Refining a nanobody against an anti-sigma factor antagonist, one step at a time

The target is an anti-sigma factor antagonist from Bacteria, a kind of protein that helps control transcription by engaging an anti-sigma factor. The binder is a nanobody, numbered sequentially along the chain shown.

Target sequence: MFIKKELSKEQVLLKISLPLDGETAVTFQEYLDELLAGPHKIITFDLTEVKAINSSSLGKILLFRQKLIDQVRTFQIRGCSDQLYSVFKLILFDRIIDIKKERTITI

Starting binder sequence: QVQLVESGGGLAKPGGSLRLSCVATGTIFPDRIWGWYRQAPGKDRELVAEIYPEGSIDYADSVKGRFTISRDDAKNAVYLQMSDLKSEDTAVYYCNILQIRPRGLRSNSEDYWGQGTRVTVSS

Structure prediction before any mutation:
Amino acid sequence: MFIKKELSKEQVLLKISLPLDGETAVTFQEYLDELLAGPHKIITFDLTEVKAINSSSLGKILLFRQKLIDQVRTFQIRGCSDQLYSVFKLILFDRIIDIKKERTITI
Amino acid sequence: QVQLVESGGGLAKPGGSLRLSCVATGTIFPDRIWGWYRQAPGKDRELVAEIYPEGSIDYADSVKGRFTISRDDAKNAVYLQMSDLKSEDTAVYYCNILQIRPRGLRSNSEDYWGQGTRVTVSS
Repeated sequence: MFIKKELSKEQVLLKISLPLDGETAVTFQEYLDELLAGPHKIITFDLTEVKAINSSSLGKILLFRQKLIDQVRTFQIRGCSDQLYSVFKLILFDRIIDIKKERTITI
Repeated sequence: QVQLVESGGGLAKPGGSLRLSCVATGTIFPDRIWGWYRQAPGKDRELVAEIYPEGSIDYADSVKGRFTISRDDAKNAVYLQMSDLKSEDTAVYYCNILQIRPRGLRSNSEDYWGQGTRVTVSS
């Protein structure tokens, strides 16, 4: 399930509790497009409940981040499993995305 | 349909404490996010604290370590224990519930708000 929550005028949270794979790809892209069209300067993903992610979905995250940078907006990840964090480190996402494993969301 | 009633606001001195309560009536879903928001005069509404269905909690940086959110599922209630109050905590405090209805991979969600309870911190 995807849950979008407006935390403030400046920040929106997307909580994801599904695998990011071929079955979820269309819905994931729809949420990314909605967030890109939205007004919030800070976009936060909560991936605590994401158990699996494929290479296509990793690519969607990377492109989403680049589009936010072009809009002078911030992307961050707050909450992910040890396994998912290890994937992010392997592909060097932790060097370009502000990622914290702990679900500590500040406004 | 959900109705929220806040209580426990009032006047406090700096360094003092207050406990806010919010009780929900109506159809309450298991998948719900409780929140406390506040709005100071001339400012936008801001998040103070949230508690998620699985029990995880988020605080605004400005209140972290001073405020504690908790809930009582049996009473359909959420609480905000406010300690070490400061003048900048002066605001109308609103209870919020985000009701979540899964529809396949998406969710439909509905926000419900209380009428607010005023907190004033002054010397």

Every structure and every outcome below is computed by a model rather than measured, so whether any of these designs really binds is unknown.

The site centers on the target's first strand, Phe2 to Lys5, with Met1 at its tip. On one side lies a helix offering Thr24, Thr27, Glu30, Tyr31 and Glu34. On the other are Lys15 and the tail from Arg103 to Ile107. In the starting model, binder CDR2 brings acids to the basic residues: Glu50 pairs with target Lys5 and Asp58 with target Arg103, while Tyr52 lies against Lys15 and Arg103. CDR3 covers the strand and helix. Its Leu98 rests on Lys5, Ile100 on Ile3, and Leu105 on Leu18, Thr24 and Thr27. Arg106 forms salt bridges with Glu30 and Glu34, and Ser107 hydrogen-bonds to the backbone of Phe2. Each step below is compared with the incumbent, the best design so far.

Step 1 combines Ser56Thr in CDR2 with Leu105Asn in CDR3. Once this variant is considered, binding is expected to increase greatly relative to the starting design, and it becomes the incumbent. Ser56 had no steady contact, whereas Thr56 rests against target Arg103, perhaps because threonine is slightly larger. Asn105 keeps the backbone hydrogen bond to Phe2 and the contacts with Leu18 and Thr27, but loses Thr24. The contacts do not show how much either substitution contributes.

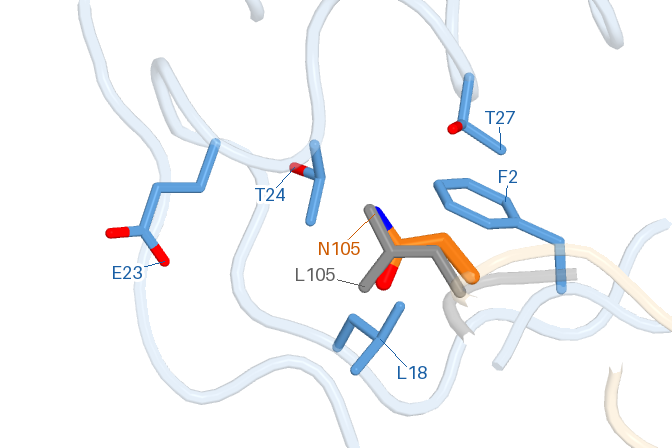
Leu105Asn beside target residues Phe2, Leu18, Glu23, Thr24 and Thr27, with the old side chain gray, the new one orange and the target blue. Each close-up shows one of several predicted models, with close polar atoms joined by dashes; the text counts only contacts that most of the models share.

Step 2 brings Ile33Thr in CDR1 with Leu98Gln and Arg106Asn in CDR3. Relative to the incumbent, predicted binding deteriorates severely, and the incumbent stays. Ile33 and Leu98 both lie on target Lys5, while Arg106 bridges to Glu30 and Glu34. The model finds no reliable placement for the variant, so its new contacts cannot be read. One likely factor is that asparagine has no charge to offer those two acids.

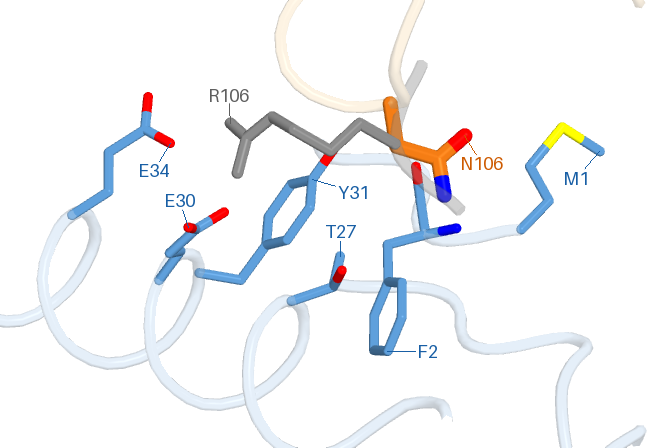
Arg106Asn near target residues Met1, Phe2, Thr27, Glu30, Tyr31 and Glu34.

Step 3 pairs Tyr59Leu in CDR2 with Arg106Pro in CDR3. Predicted binding worsens by a wide margin, and the incumbent is kept. Tyr59 had only slight contact with Ile105 and Ile107 in the target's tail; Arg106 had its two salt bridges and a contact with Tyr31. Again the variant's placement is unreliable. Proline, like asparagine, is uncharged and cannot replace the salt bridges, which may explain part of the loss.

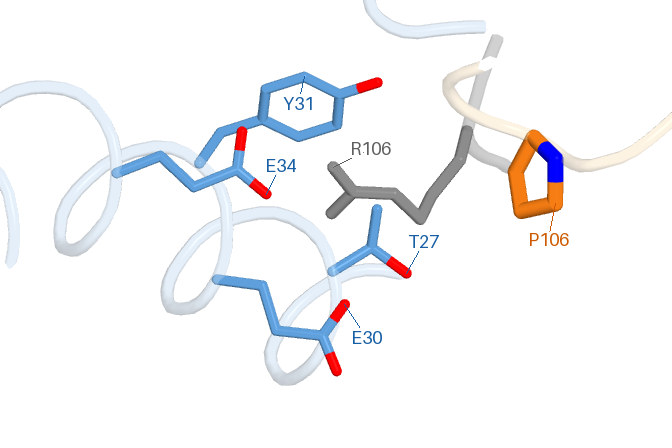
Arg106Pro, laid onto the earlier design's pose, near target residues Thr27, Glu30, Tyr31 and Glu34.

Step 4 makes Asp31Phe in CDR1 and Ser107Asn in CDR3. The variant's engagement with the target likely fades, and by a large amount, so the incumbent stands. Asp31 had rested against Met1. The Ser107 side chain hydrogen-bonds to the backbone of Phe2, and its own backbone bonds to Tyr31. No trustworthy pose shows what replaces these contacts. Asparagine is polar but bulkier than serine, so it may fit less well; Phe31 could equally be at fault.

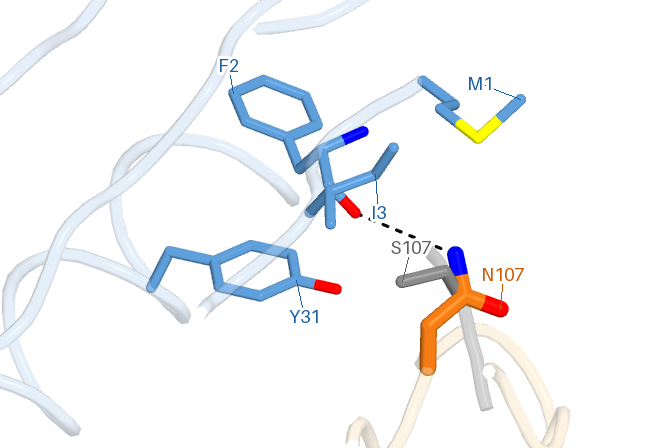
Ser107Asn near target residues Met1, Phe2, Ile3 and Tyr31.

Step 5 changes two CDR2 neighbors, Glu50Asp and Tyr52Trp. Once this variant is considered, binding is expected to increase relative to the incumbent, which it replaces. Asp50 keeps the salt bridge with Lys5. Tyr52 had touched only Lys15, while Trp52 reaches Ile3, Lys5, Leu13 and Lys15. The larger aromatic surface plausibly helps, even though Asp31 loses Met1 and Asn105 loses its backbone bond to Phe2.

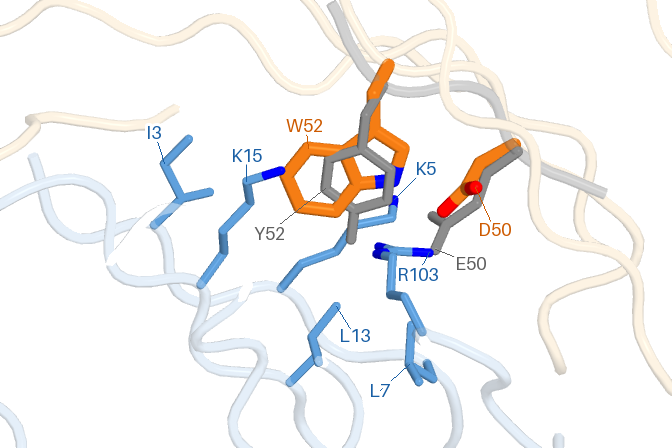
Tyr52Trp and Glu50Asp beside target residues Ile3, Lys5, Leu7, Leu13, Lys15 and Arg103.

Step 6 introduces Trp52Gln and Tyr59Ile in CDR2 and Pro102Ala in CDR3. Relative to the incumbent, predicted binding deteriorates greatly, and the incumbent remains. Gln52 only grazes Lys15 and Arg103, giving up Ile3, Lys5 and Leu13. Ala102 has a weaker hold on Met1 than Pro102 had, and Ile59 touches the tail as lightly as Tyr59 did. Losing tryptophan's broad aromatic face is a reasonable suspect, though not an isolated one.

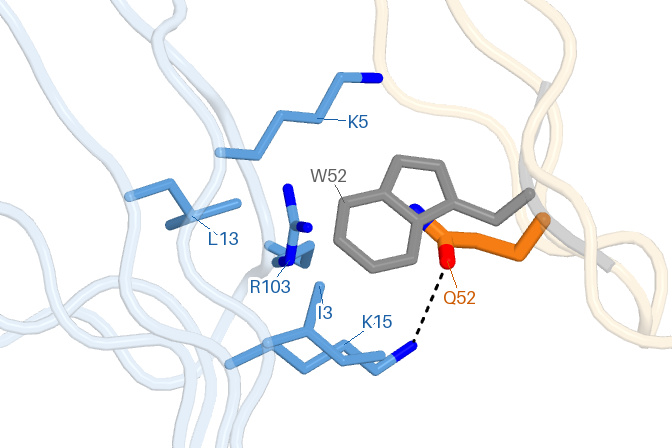
Trp52Gln beside target residues Ile3, Lys5, Leu13, Lys15 and Arg103.

Step 7 places Leu98Pro and Asn105Met together in CDR3. Predicted binding worsens heavily, leaving the incumbent in place. The whole pose shifts. Pro98 has little contact with Lys5, and Met105 has no steady contact, where Asn105 had touched Leu18 and Thr27 and bonded to the backbone of Glu23. Proline restricts the backbone, which may have disturbed the loop, but the pair cannot be separated.

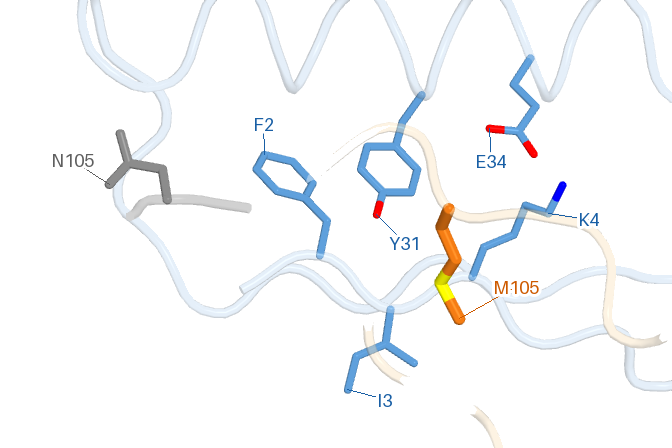
Asn105Met, with the old binder laid onto the new pose, near target residues Phe2, Ile3, Lys4, Tyr31 and Glu34.

Step 8 joins Asp58Asn in CDR2 to Ile100Arg and Ser107Leu in CDR3. The variant's engagement with the target likely fades strongly, so the incumbent is retained. Asn58 keeps a hydrogen bond to Arg103 but, being neutral, cannot keep the salt bridge. Arg100 gains hydrogen bonds to the Phe2 backbone and to Tyr31, yet leaves Ile3. Leu107 loses all of serine's steady contacts. Lost charge pairing at position 58 may be one cause among several.

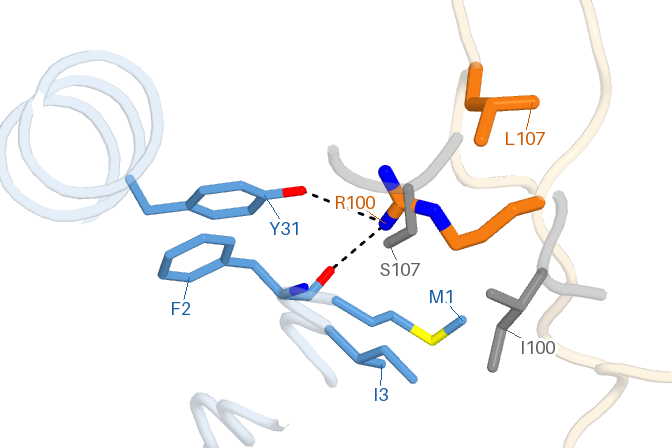
Ile100Arg and Ser107Leu near target residues Met1, Phe2, Ile3 and Tyr31.

Step 9 tests Leu98Ala with Arg106Tyr, both in CDR3. Once this variant is considered, binding is expected to decrease sharply relative to the incumbent, which is unchanged. Ala98 still rests on Lys5. Tyr106, however, belongs to a different pose, touching Lys4, Gly38, Pro39 and His40 instead of Glu30, Glu34 and Tyr31. The neutral tyrosine cannot form arginine's salt bridges, which may be why the old arrangement is abandoned.

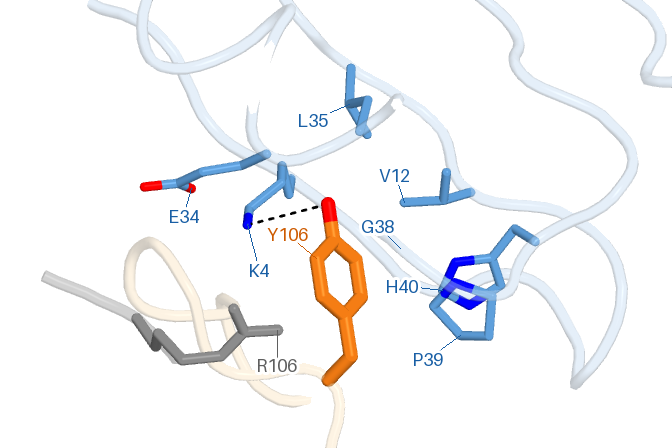
Arg106Tyr, with the old binder laid onto the new pose, near target residues Lys4, Val12, Glu34, Leu35, Gly38, Pro39 and His40.

Step 10 combines Ile33Arg in CDR1 with Leu98Ile and Ser109Ile in CDR3. Relative to the incumbent, predicted binding deteriorates by a large measure, and the incumbent stays. Ile33 and Leu98 had covered Lys5, and Ser109 had only brushed Lys4. The variant's pose is too uncertain to read. Arg33 would bring positive charge toward a lysine, a plausible source of repulsion.

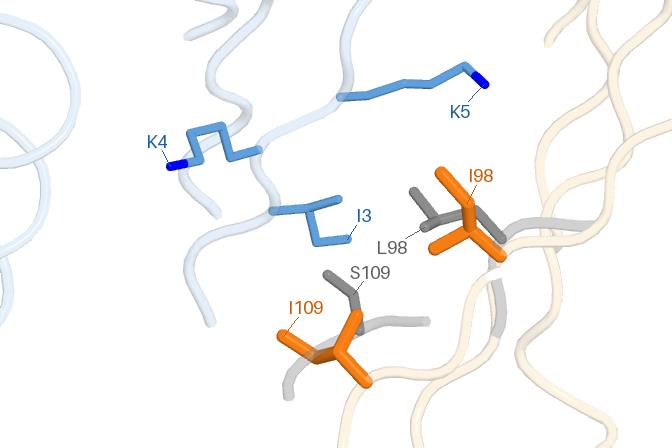
Leu98Ile and Ser109Ile, laid onto the earlier design's pose, near target residues Ile3, Lys4 and Lys5.

Step 11 sets Trp52Asn in CDR2 beside Leu98Asp in CDR3. Predicted binding worsens greatly, and the incumbent holds its place. Trp52 had spanned Ile3, Lys5, Leu13 and Lys15, with Leu98 also on Lys5. No dependable pose emerges. Asparagine is much smaller than tryptophan and not aromatic, so it probably cannot cover the same surface; the acid at position 98, though opposite in charge to Lys5, does not rescue the pair.

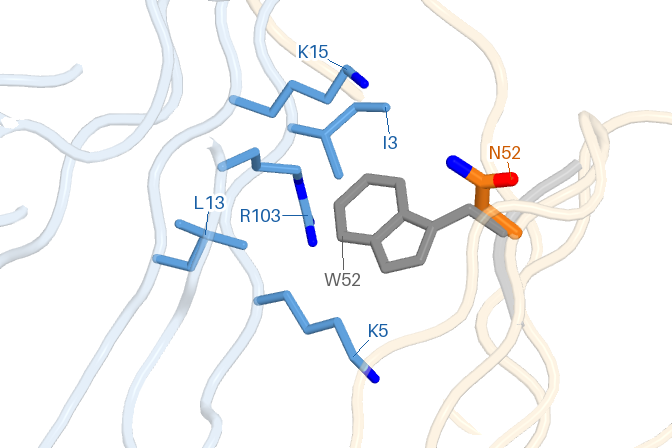
Trp52Asn, laid onto the earlier design's pose, near target residues Ile3, Lys5, Leu13, Lys15 and Arg103.

Step 12 carries Ile33Lys in CDR1, Tyr59Arg in CDR2 and Leu98Lys in CDR3. The variant's engagement with the target likely fades markedly, so the incumbent carries on. Two greasy residues that had rested on Lys5 become lysines, and the slight contact of Tyr59 with the tail is also altered. The model cannot place this variant reliably. Repulsion between like charges around Lys5 is the simplest inference.

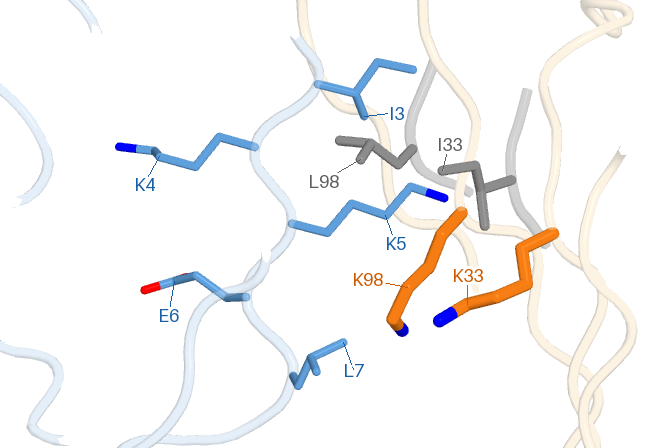
Leu98Lys and Ile33Lys near target residues Ile3, Lys4, Lys5, Glu6 and Leu7.

Step 13 groups Glu54Trp and Tyr59Trp in CDR2 with Ser107Met in CDR3. Once this variant is considered, binding is expected to decrease substantially relative to the incumbent, which remains. Glu54 had a salt bridge with Lys15, despite sitting near the acidic Glu49; uncharged Trp54 cannot form it. Trp59 gains nothing over Tyr59, and Met107 loses serine's bonds to Phe2 and Tyr31. The lost charge pair may contribute, alongside the change at 107.

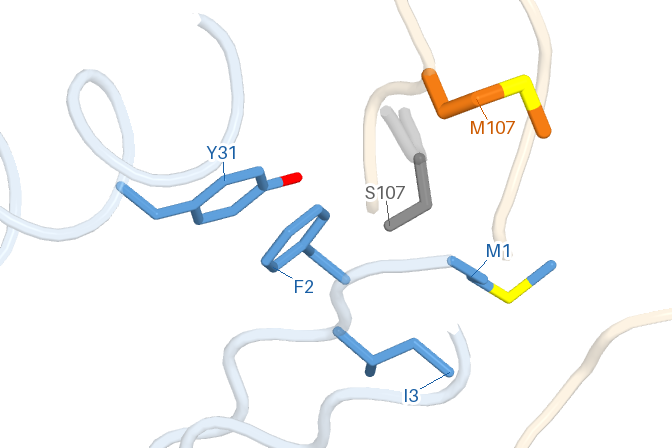
Ser107Met near target residues Met1, Phe2, Ile3 and Tyr31.

Step 14 applies Asp50Glu in CDR2 and Pro102Glu in CDR3. Relative to the incumbent, predicted binding improves, and this variant takes over. Glu50 retains the salt bridge with Lys5, Glu102 still rests on Met1, and Asn105 regains its backbone bond to Phe2. Some framework contacts disappear, including a backbone bond between Leu47 and target Leu7. These mixed changes do not clearly explain the gain.

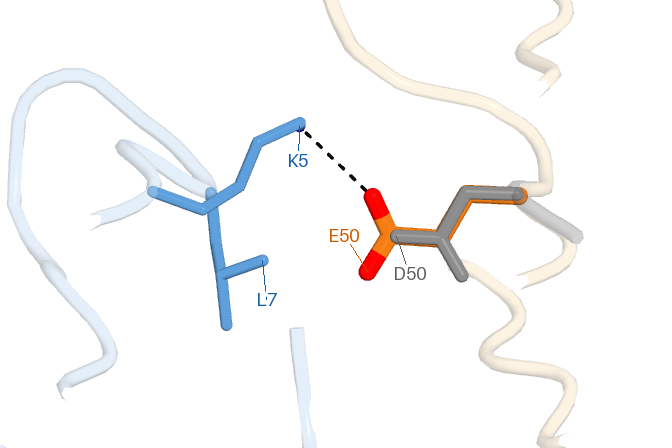
Asp50Glu beside target residues Lys5 and Leu7.

Step 15 unites Pro53Phe in CDR2 with Asn105Leu and Asn108Glu in CDR3. Predicted binding improves, and the variant becomes the incumbent. Phe53 rests on Ile3, where Pro53 had no steady contact; its larger hydrophobic side chain plausibly helps. Leu105 keeps the backbone bond to Phe2 and regains Thr24 alongside Leu18 and Thr27. Glu108 makes no steady contact, so its part is unclear.

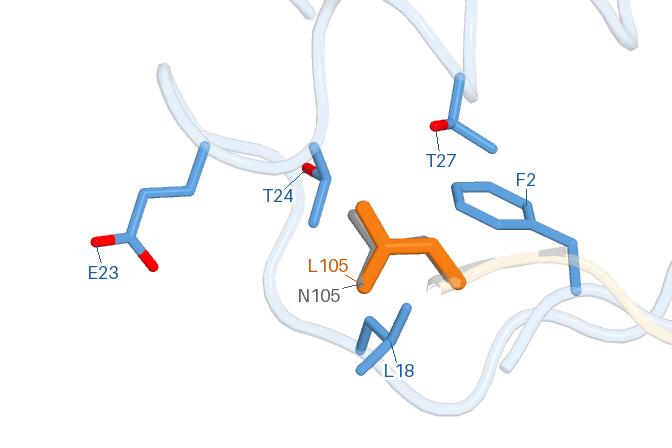
Asn105Leu beside target residues Phe2, Leu18, Glu23, Thr24 and Thr27.

Step 16 offers Phe53Trp in CDR2 with Ile100Thr and Ser107Phe in CDR3. The variant's engagement with the target likely fades by a wide margin, and the incumbent is kept. Trp53 touches Met1 as well as Ile3, but Thr100 loses both of those residues. Phe107 reaches them instead, at the cost of serine's hydrogen bonds to Phe2 and Tyr31. Phenylalanine's side chain cannot hydrogen-bond, a likely part of the loss.

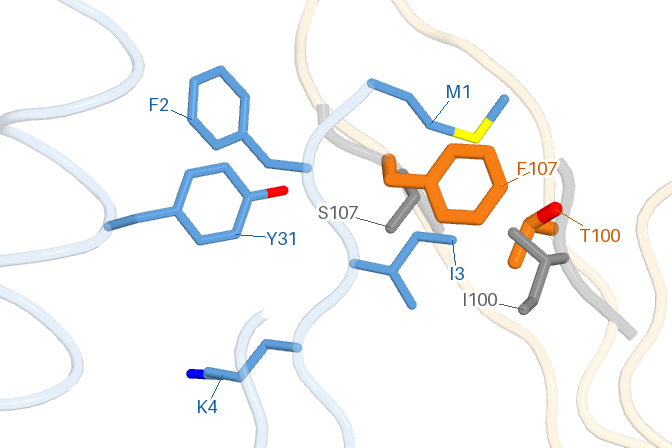
Ser107Phe and Ile100Thr near target residues Met1, Phe2, Ile3, Lys4 and Tyr31.

The best design overall is therefore the one from step 15, predicted to bind far better than the start. It differs by Tyr52Trp, Pro53Phe, Ser56Thr, Pro102Glu and Asn108Glu; positions 50 and 105 have returned to their original residues.

Final binder sequence: QVQLVESGGGLAKPGGSLRLSCVATGTIFPDRIWGWYRQAPGKDRELVAEIWFEGTIDYADSVKGRFTISRDDAKNAVYLQMSDLKSEDTAVYYCNILQIRERGLRSESEDYWGQGTRVTVSS

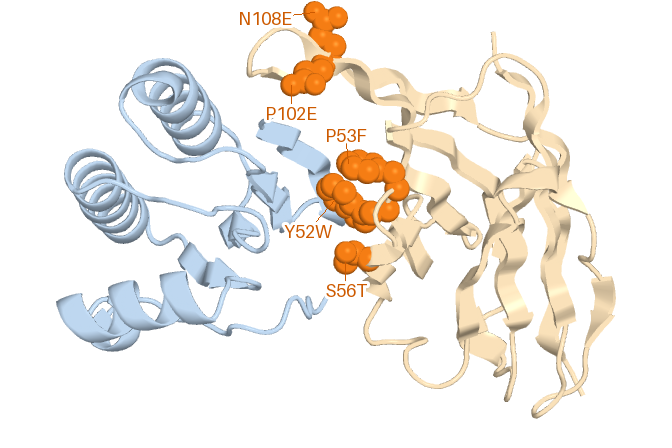
The whole final complex, with the target pale blue, the binder pale orange and the side chains that differ from the start shown as orange spheres.

What does this target want from a binder? The predictions favor acids in CDR2 facing its basic residues: Glu or Asp at 50 for Lys5, Glu54 for Lys15 and Asp58 for Arg103. They favor a broad aromatic at 52, where Trp spans the strand and both Gln and Asn fare badly in combination. Phe53 adds cover over Ile3, and Thr56 touches Arg103.

In CDR1 and CDR3, the predictions favor keeping Ile33 and Leu98 over Lys5, and Ile100 over Met1 and Ile3. Arg106 suits the acidic helix pair Glu30 and Glu34, and small, hydrogen-bonding Ser107 suits Phe2 and Tyr31. Every replacement tried at these five positions accompanies a large predicted loss, but always with other substitutions, so none is proven essential alone. Position 105 is less clear: Asn and Leu both appear in improved designs, while Met appears in a failed pairing. Glu is accepted at 102, though its benefit is not isolated.

The choices to avoid, on these predictions, are added positive charge near Lys5, neutral residues in place of Arg106, and bulkier side chains at 107.